User: The target is a NinX family phage protein from Pantoea: MNKEGVMRNIAVKTDELTGAALDWAVADAIGLPKPKQVDGDGVWHRWYQPVLSNGEPWGSEECFHPSTDWSQCGPLINRFKVMVDHDFEDYSTPKEPCYAESNYYWAIGETELIAICRTIVKRHFGESVNVPAELVETA

The starting nanobody, numbered sequentially along its chain, is: DVQLQESGGGLVQAGGSLRLSCAASGSISKFRAMGWWRQAPGKEREFVARILNGGDILLADSVKGRFTISIDSAENTLALQMNRLKPEDTAVYYCFALKRREYWGQGTQVTVSS

This is the structural model for those sequences.
Amino acid sequence: MNKEGVMRNIAVKTDELTGAALDWAVADAIGLPKPKQVDGDGVWHRWYQPVLSNGEPWGSEECFHPSTDWSQCGPLINRFKVMVDHDFEDYSTPKEPCYAESNYYWAIGETELIAICRTIVKRHFGESVNVPAELVETA
Amino acid sequence: DVQLQESGGGLVQAGGSLRLSCAASGSISKFRAMGWWRQAPGKEREFVARILNGGDILLADSVKGRFTISIDSAENTLALQMNRLKPEDTAVYYCFALKRREYWGQGTQVTVSS
């Protein structure tokens, strides 16, 4: 991160995204507003407003992390018509048994959430996406 | 490393059939998915078909009812049966396999004359 708190982006392969970097890319894919500065904890976050089925706000804004939160990821399955599949025998991709597919794009992941999120990013941005560098460097 | 070798391409009249094969180094059962993409001159790559290691099949809308994808475990090959071929099916057909990353064959030319 530079001293001014200005976002510095790097290109990352979509199939390698995890954690906060993956969540950031999903936020871009679904059009959440980009922050102009880091939050009070010094970290770049994306925020969203949960809504009821009738469109009315439900509770407060939440930090967006669909790659680890089914309540945030679940609605994306229907929105993007995501198909999810598993390698129960762990024969082909033992560390990444989950597979997701949407609009002829696909990805694998350690969890269903990761596979779904990577697929959404790939269908929107392709094989590479720009994310804030500090979100990648914490691995 | 995975190596893929396509075969079975060629010239065929419209309405005809071709069967493409893709041989893989190593066991096909070790791949998460296998399938076919194609690219016509001057156009972007186009998805054709894929099969998952559990047997689930997806075909592009443009080839449904005409193309069939299958795995021959005994021969360790992926096959694409192409029936009722149209001039629009003319392209280089690429085999792909997915494990931790995608692997691609060199492609085989299919030309459909009217």

Reply: All structures and binding changes here are a model's predictions, not measurements.

User: Does R32K make the binder–target association less stable?

Reply: Yes, the predicted association becomes less stable. The binder's Arg32, in CDR1, forms a salt bridge and a backbone hydrogen bond with target Asp85 and rests against Tyr99. With lysine, no reliable pose emerges. Since the charge is kept, arginine's flat, multi-donor guanidinium group probably matters.

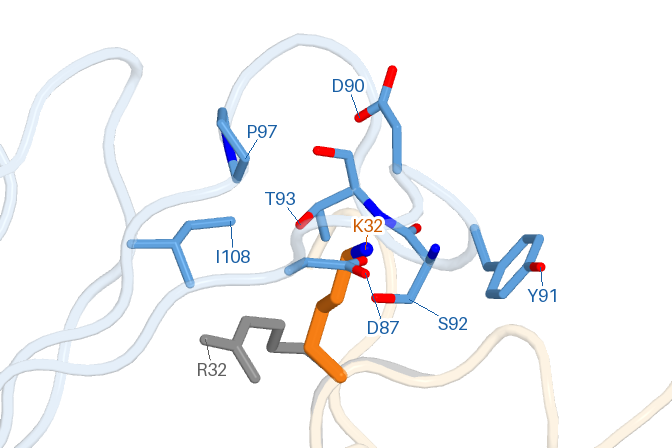
R32K laid onto the parent's pose, with the old side chain gray, the new one orange, and target residues including Asp87, Pro97 and Ile108 blue. Throughout, dashed lines are the polar contacts of just the one model drawn; some don't hold up in repeat predictions, and the text doesn't count them.

User: What would you expect E102F to do to binding strength, if anything?

Reply: Probably weaken it. Glu102, in CDR3, touches and hydrogen-bonds to target Trp106, although it lies near the like-charged Glu127. Phenylalanine removes that repulsion, yet leaves the binding mode uncertain, perhaps because its side chain cannot accept the hydrogen bond.

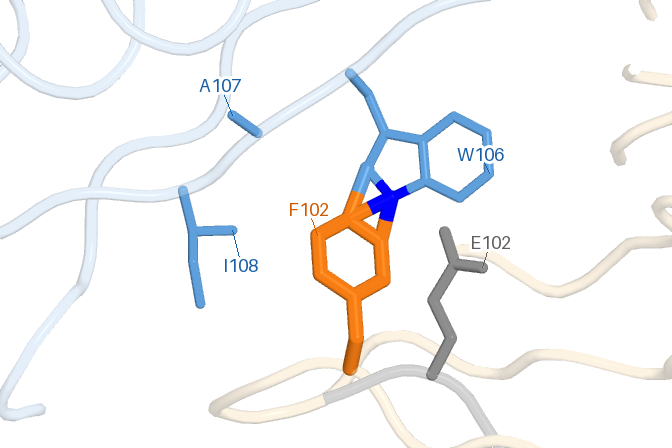
E102F beside target Trp106, Ala107 and Ile108.

User: Does the R50D variant outperform its parent, the best design so far, at binding?

Reply: No, it is predicted to underperform. Arg50, in CDR2, forms a salt bridge with target Glu101. Aspartate would turn that attraction into repulsion, which may be why the variant finds no convincing placement.

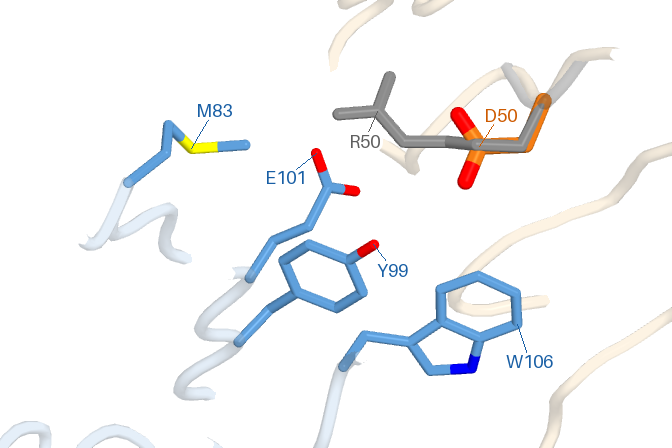
R50D laid onto the parent's pose, near target Glu101 and Trp106.

User: Could F96Y boost binding to the target?

Reply: No, predicted binding stays level, so the starting design remains the parent. Either ring at this CDR3 position lies against target Trp106, while the binder's Phe47 loses its contact with that tryptophan in the variant. The added hydroxyl finds no evident partner.

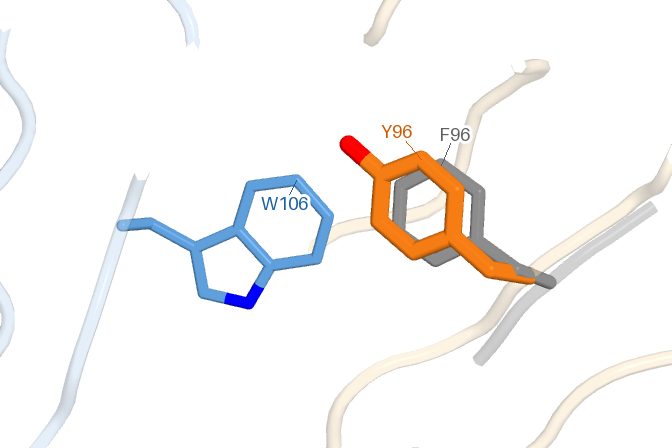
F96Y beside target Trp106.

User: Does L52F make the association less stable?

Reply: Yes, it is modelled as less stable. Leu52, in CDR2, sits against target Asp85 and Tyr99, whereas the phenylalanine variant cannot be placed with confidence. A larger, rigid ring may fit poorly in the space leucine occupies.

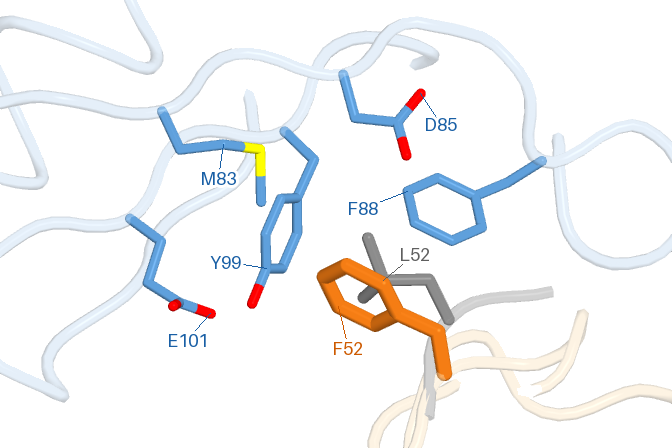
L52F among target Met83, Asp85, Tyr99 and Glu101.

User: What effect, if any, would you expect from S29H?

Reply: Probably none on predicted binding, and the parent stays. Ser29, in CDR1, only grazes target Tyr91, and histidine makes no consistent contact. The binder's Lys30 and Lys99 pick up contacts with target Ser92, without a net benefit.

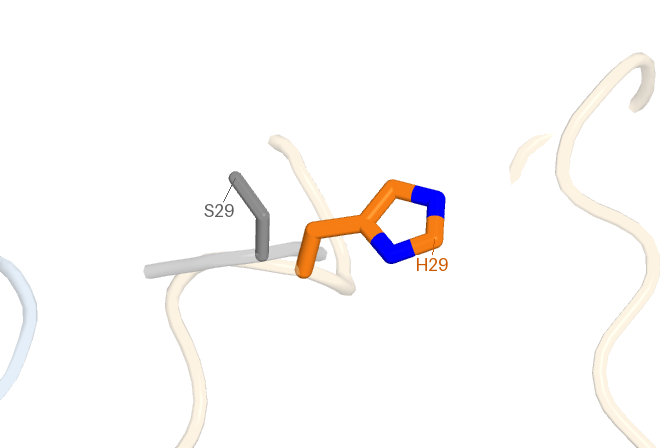
S29H, with no target residue close enough to draw.

User: Does the N53K variant outperform the parent?

Reply: Yes, it is predicted to bind better, and it becomes the parent. Asn53, in CDR2, hydrogen-bonds to target Asp87. Lysine lies along Asp87 and forms salt bridges with both it and Asp90, so a long, positive side chain seems to suit this acidic patch. Meanwhile, the binder's Arg32 trades its Asp85 salt bridge and Tyr99 packing for contacts with target Pro97 and the Glu96 backbone.

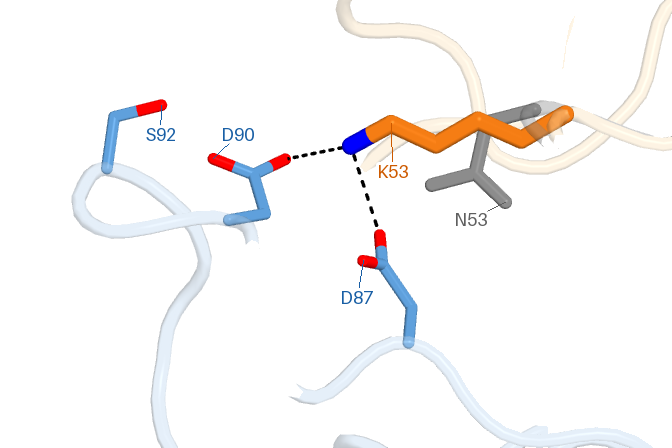
N53K beside target Asp87, Asp90 and Ser92.

User: Could L52G boost binding?

Reply: No, it is expected to reduce binding sharply. Glycine removes the side chain that meets target Asp85 and Tyr99, and no dependable pose remains. It probably leaves a gap and may also loosen CDR2.

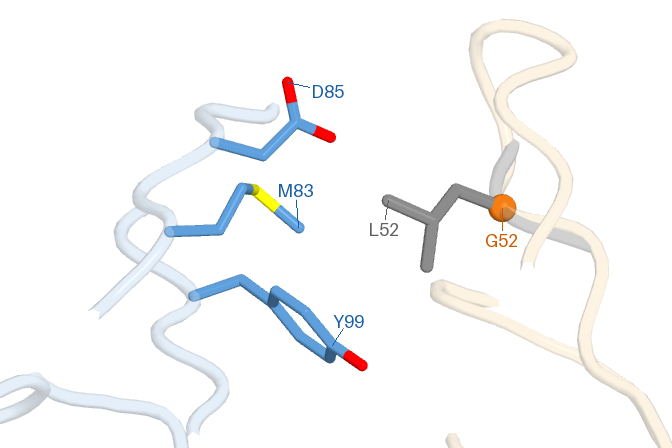
L52G laid onto the parent's pose, near target Met83, Asp85 and Tyr99.

User: Does L58Y destabilize the association?

Reply: Yes, the predicted association is far less stable. Leu58, in CDR2, presses against target Tyr104. With tyrosine, the model settles on no clear arrangement, so crowding by the longer ring is plausible but remains an inference.

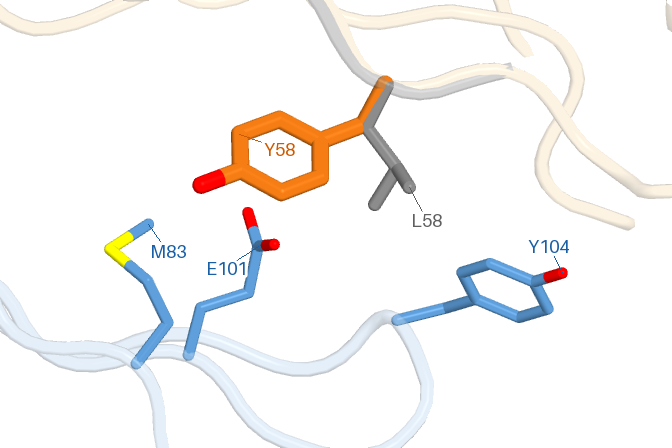
L58Y laid onto the parent's pose, near target Met83, Glu101 and Tyr104.

User: What would you expect R101Y to do to binding strength?

Reply: Strengthen it, according to the prediction, so it joins N53K in the parent. Neither arginine nor tyrosine at this CDR3 position touches the target consistently here, and the contacts do not explain the gain.

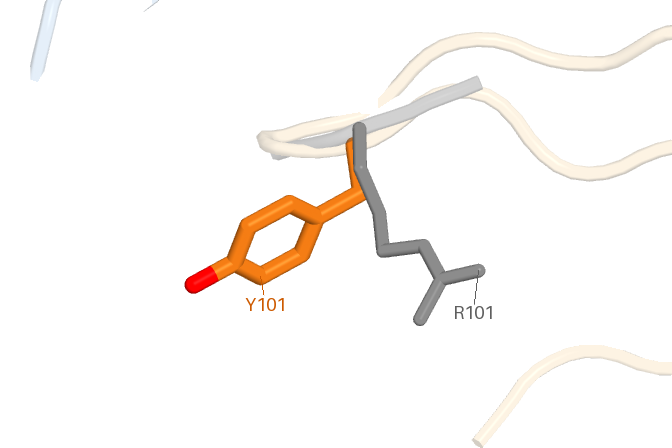
R101Y, with no target residue near enough to show.

User: Does the F96V variant outperform that parent?

Reply: Yes, its computed binding is better, and the substitution is carried forward. Valine keeps the contact with target Trp106, which the binder's Ala33 now touches too. Binder Arg32 leaves target Glu96 and Pro97 and regains its Asp85 salt bridge and Tyr99 packing. Given that tyrosine makes little difference here, a smaller side chain may let the surfaces settle together better than either ring does.

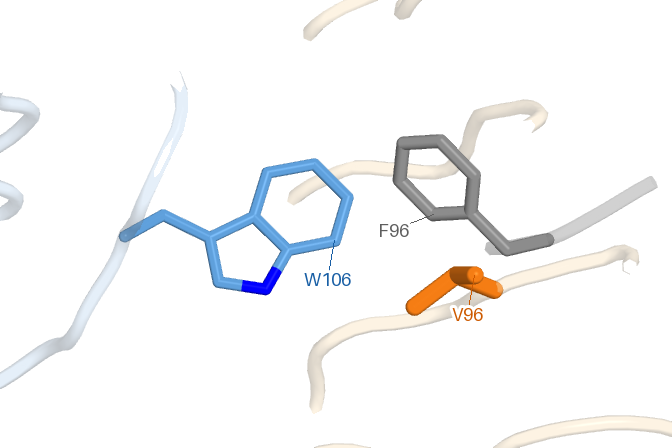
F96V beside target Trp106.

User: Could E102T boost binding?

Reply: No, predicted binding stays level, and the parent keeps glutamate. Its Glu102 now hydrogen-bonds to target Trp106, makes a backbone hydrogen bond with Asp15 and forms a salt bridge with Lys122, but sits near the negative charges of Asp15 and Glu127. Threonine keeps both hydrogen bonds, replaces the salt bridge with a hydrogen bond, and touches Trp106 and Glu127. Binder Leu98 loses contact with target Ala107. Reduced repulsion may roughly offset the losses.

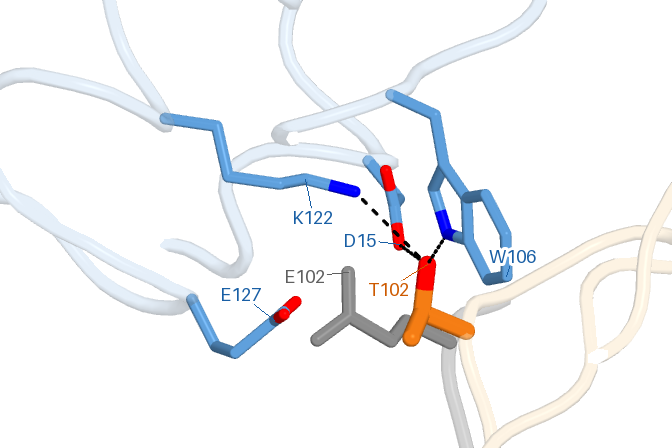
E102T among target Asp15, Trp106, Lys122 and Glu127.

User: Does R50H make the association less stable?

Reply: Yes, far less stable in the prediction. The parent's Arg50 both pairs with target Glu101 and leans on Trp106, while the histidine variant has no trustworthy pose. Histidine is shorter and mostly neutral, so, taken with R50D, this suggests a need for reach and positive charge.

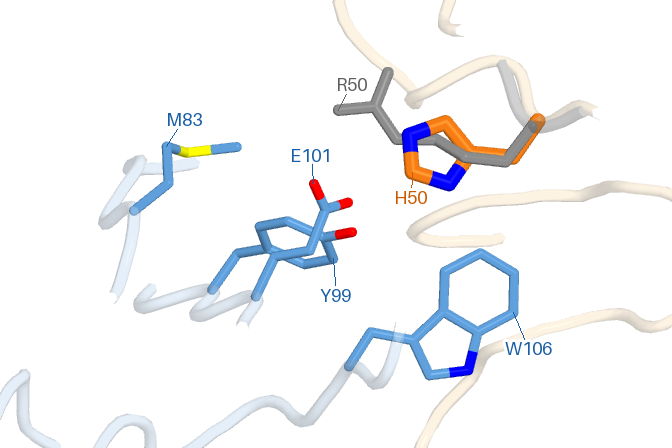
R50H laid onto the parent's pose, near target Glu101 and Trp106.

User: What would you expect from L52Y?

Reply: Much weaker predicted binding. The parent's Leu52 rests on target Tyr99, and with tyrosine the docking becomes uncertain. As phenylalanine and glycine also fare poorly, the site appears to want a medium-sized aliphatic side chain.

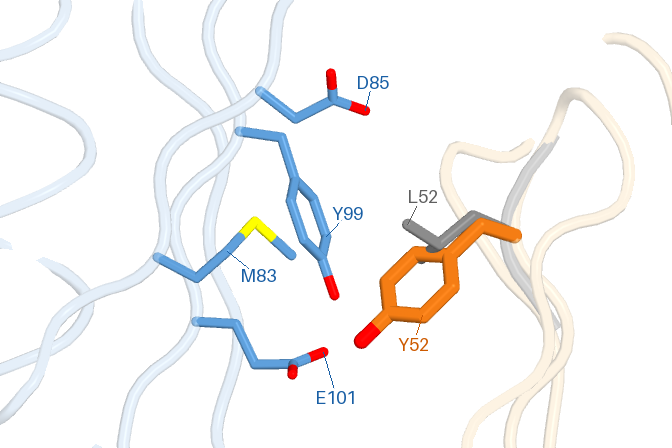
L52Y laid onto the parent's pose, near target Met83, Asp85 and Tyr99.

User: Does the E102K variant outperform the parent?

Reply: No, it is predicted to underperform by a wide margin, with no well-defined pose. Lysine might complement target Asp15 and Glu127, but it would face Lys122 with a like charge and cannot accept Trp106's hydrogen bond. Glutamate and threonine can accept it and phenylalanine cannot, so that bond may be the common thread.

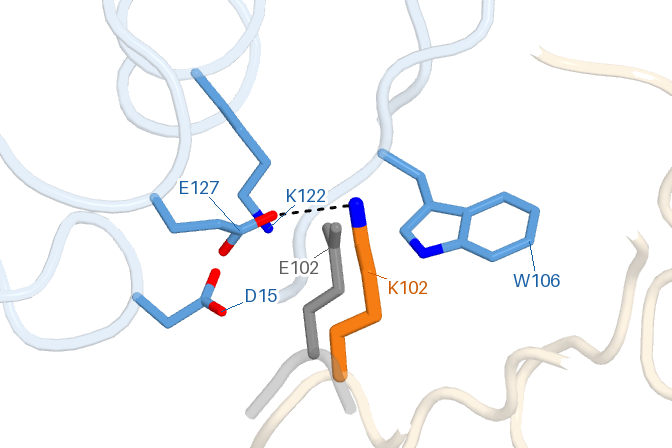
E102K among target Asp15, Trp106, Lys122 and Glu127.

User: Which design comes out best overall?

Reply: The N53K/F96V/R101Y variant: DVQLQESGGGLVQAGGSLRLSCAASGSISKFRAMGWWRQAPGKEREFVARILKGGDILLADSVKGRFTISIDSAENTLALQMNRLKPEDTAVYYCVALKRYEYWGQGTQVTVSS

Its predicted binding is far better than the starting design's, although the modelled interface is only moderately confident. In this complex, the binder's Tyr101 does touch and hydrogen-bond to target Glu16, which it does not do steadily when first introduced.

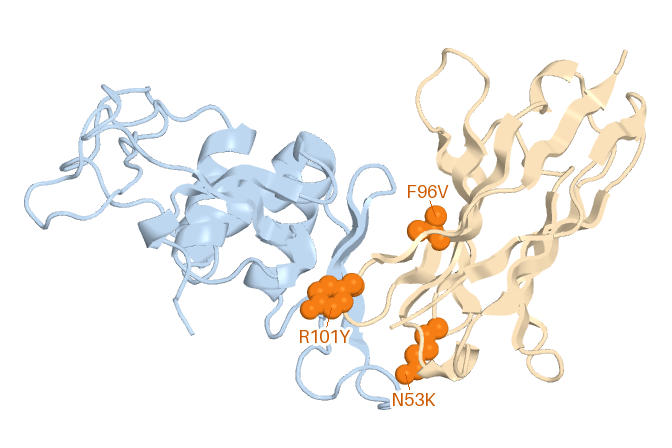
The whole final complex, with the target pale blue, the binder pale orange and the N53K/F96V/R101Y side chains as orange spheres.

User: What does this target want from a binder?

Reply: The predictions favor well-fitted hydrophobic cover for the target's aromatic residues. Binder Leu52 and Leu98 meet target Tyr99, binder Trp37, Phe47 and Leu58 meet target Tyr104, and binder Ala33, Val96 and Leu98 meet target Trp106. Aliphatic side chains do better than the rings tried at binder positions 52, 58 and 96.

They also favor long, positive side chains opposite the target's acids: binder Arg32 with Asp85, Arg50 with Glu101, and Lys53 with Asp87. Binder position 102 appears to need a hydrogen-bond acceptor such as glutamate or threonine.

On the binder, the predictions argue against lysine at 32, aspartate or histidine at 50, glycine or aromatic rings at 52, tyrosine at 58, and phenylalanine or lysine at 102.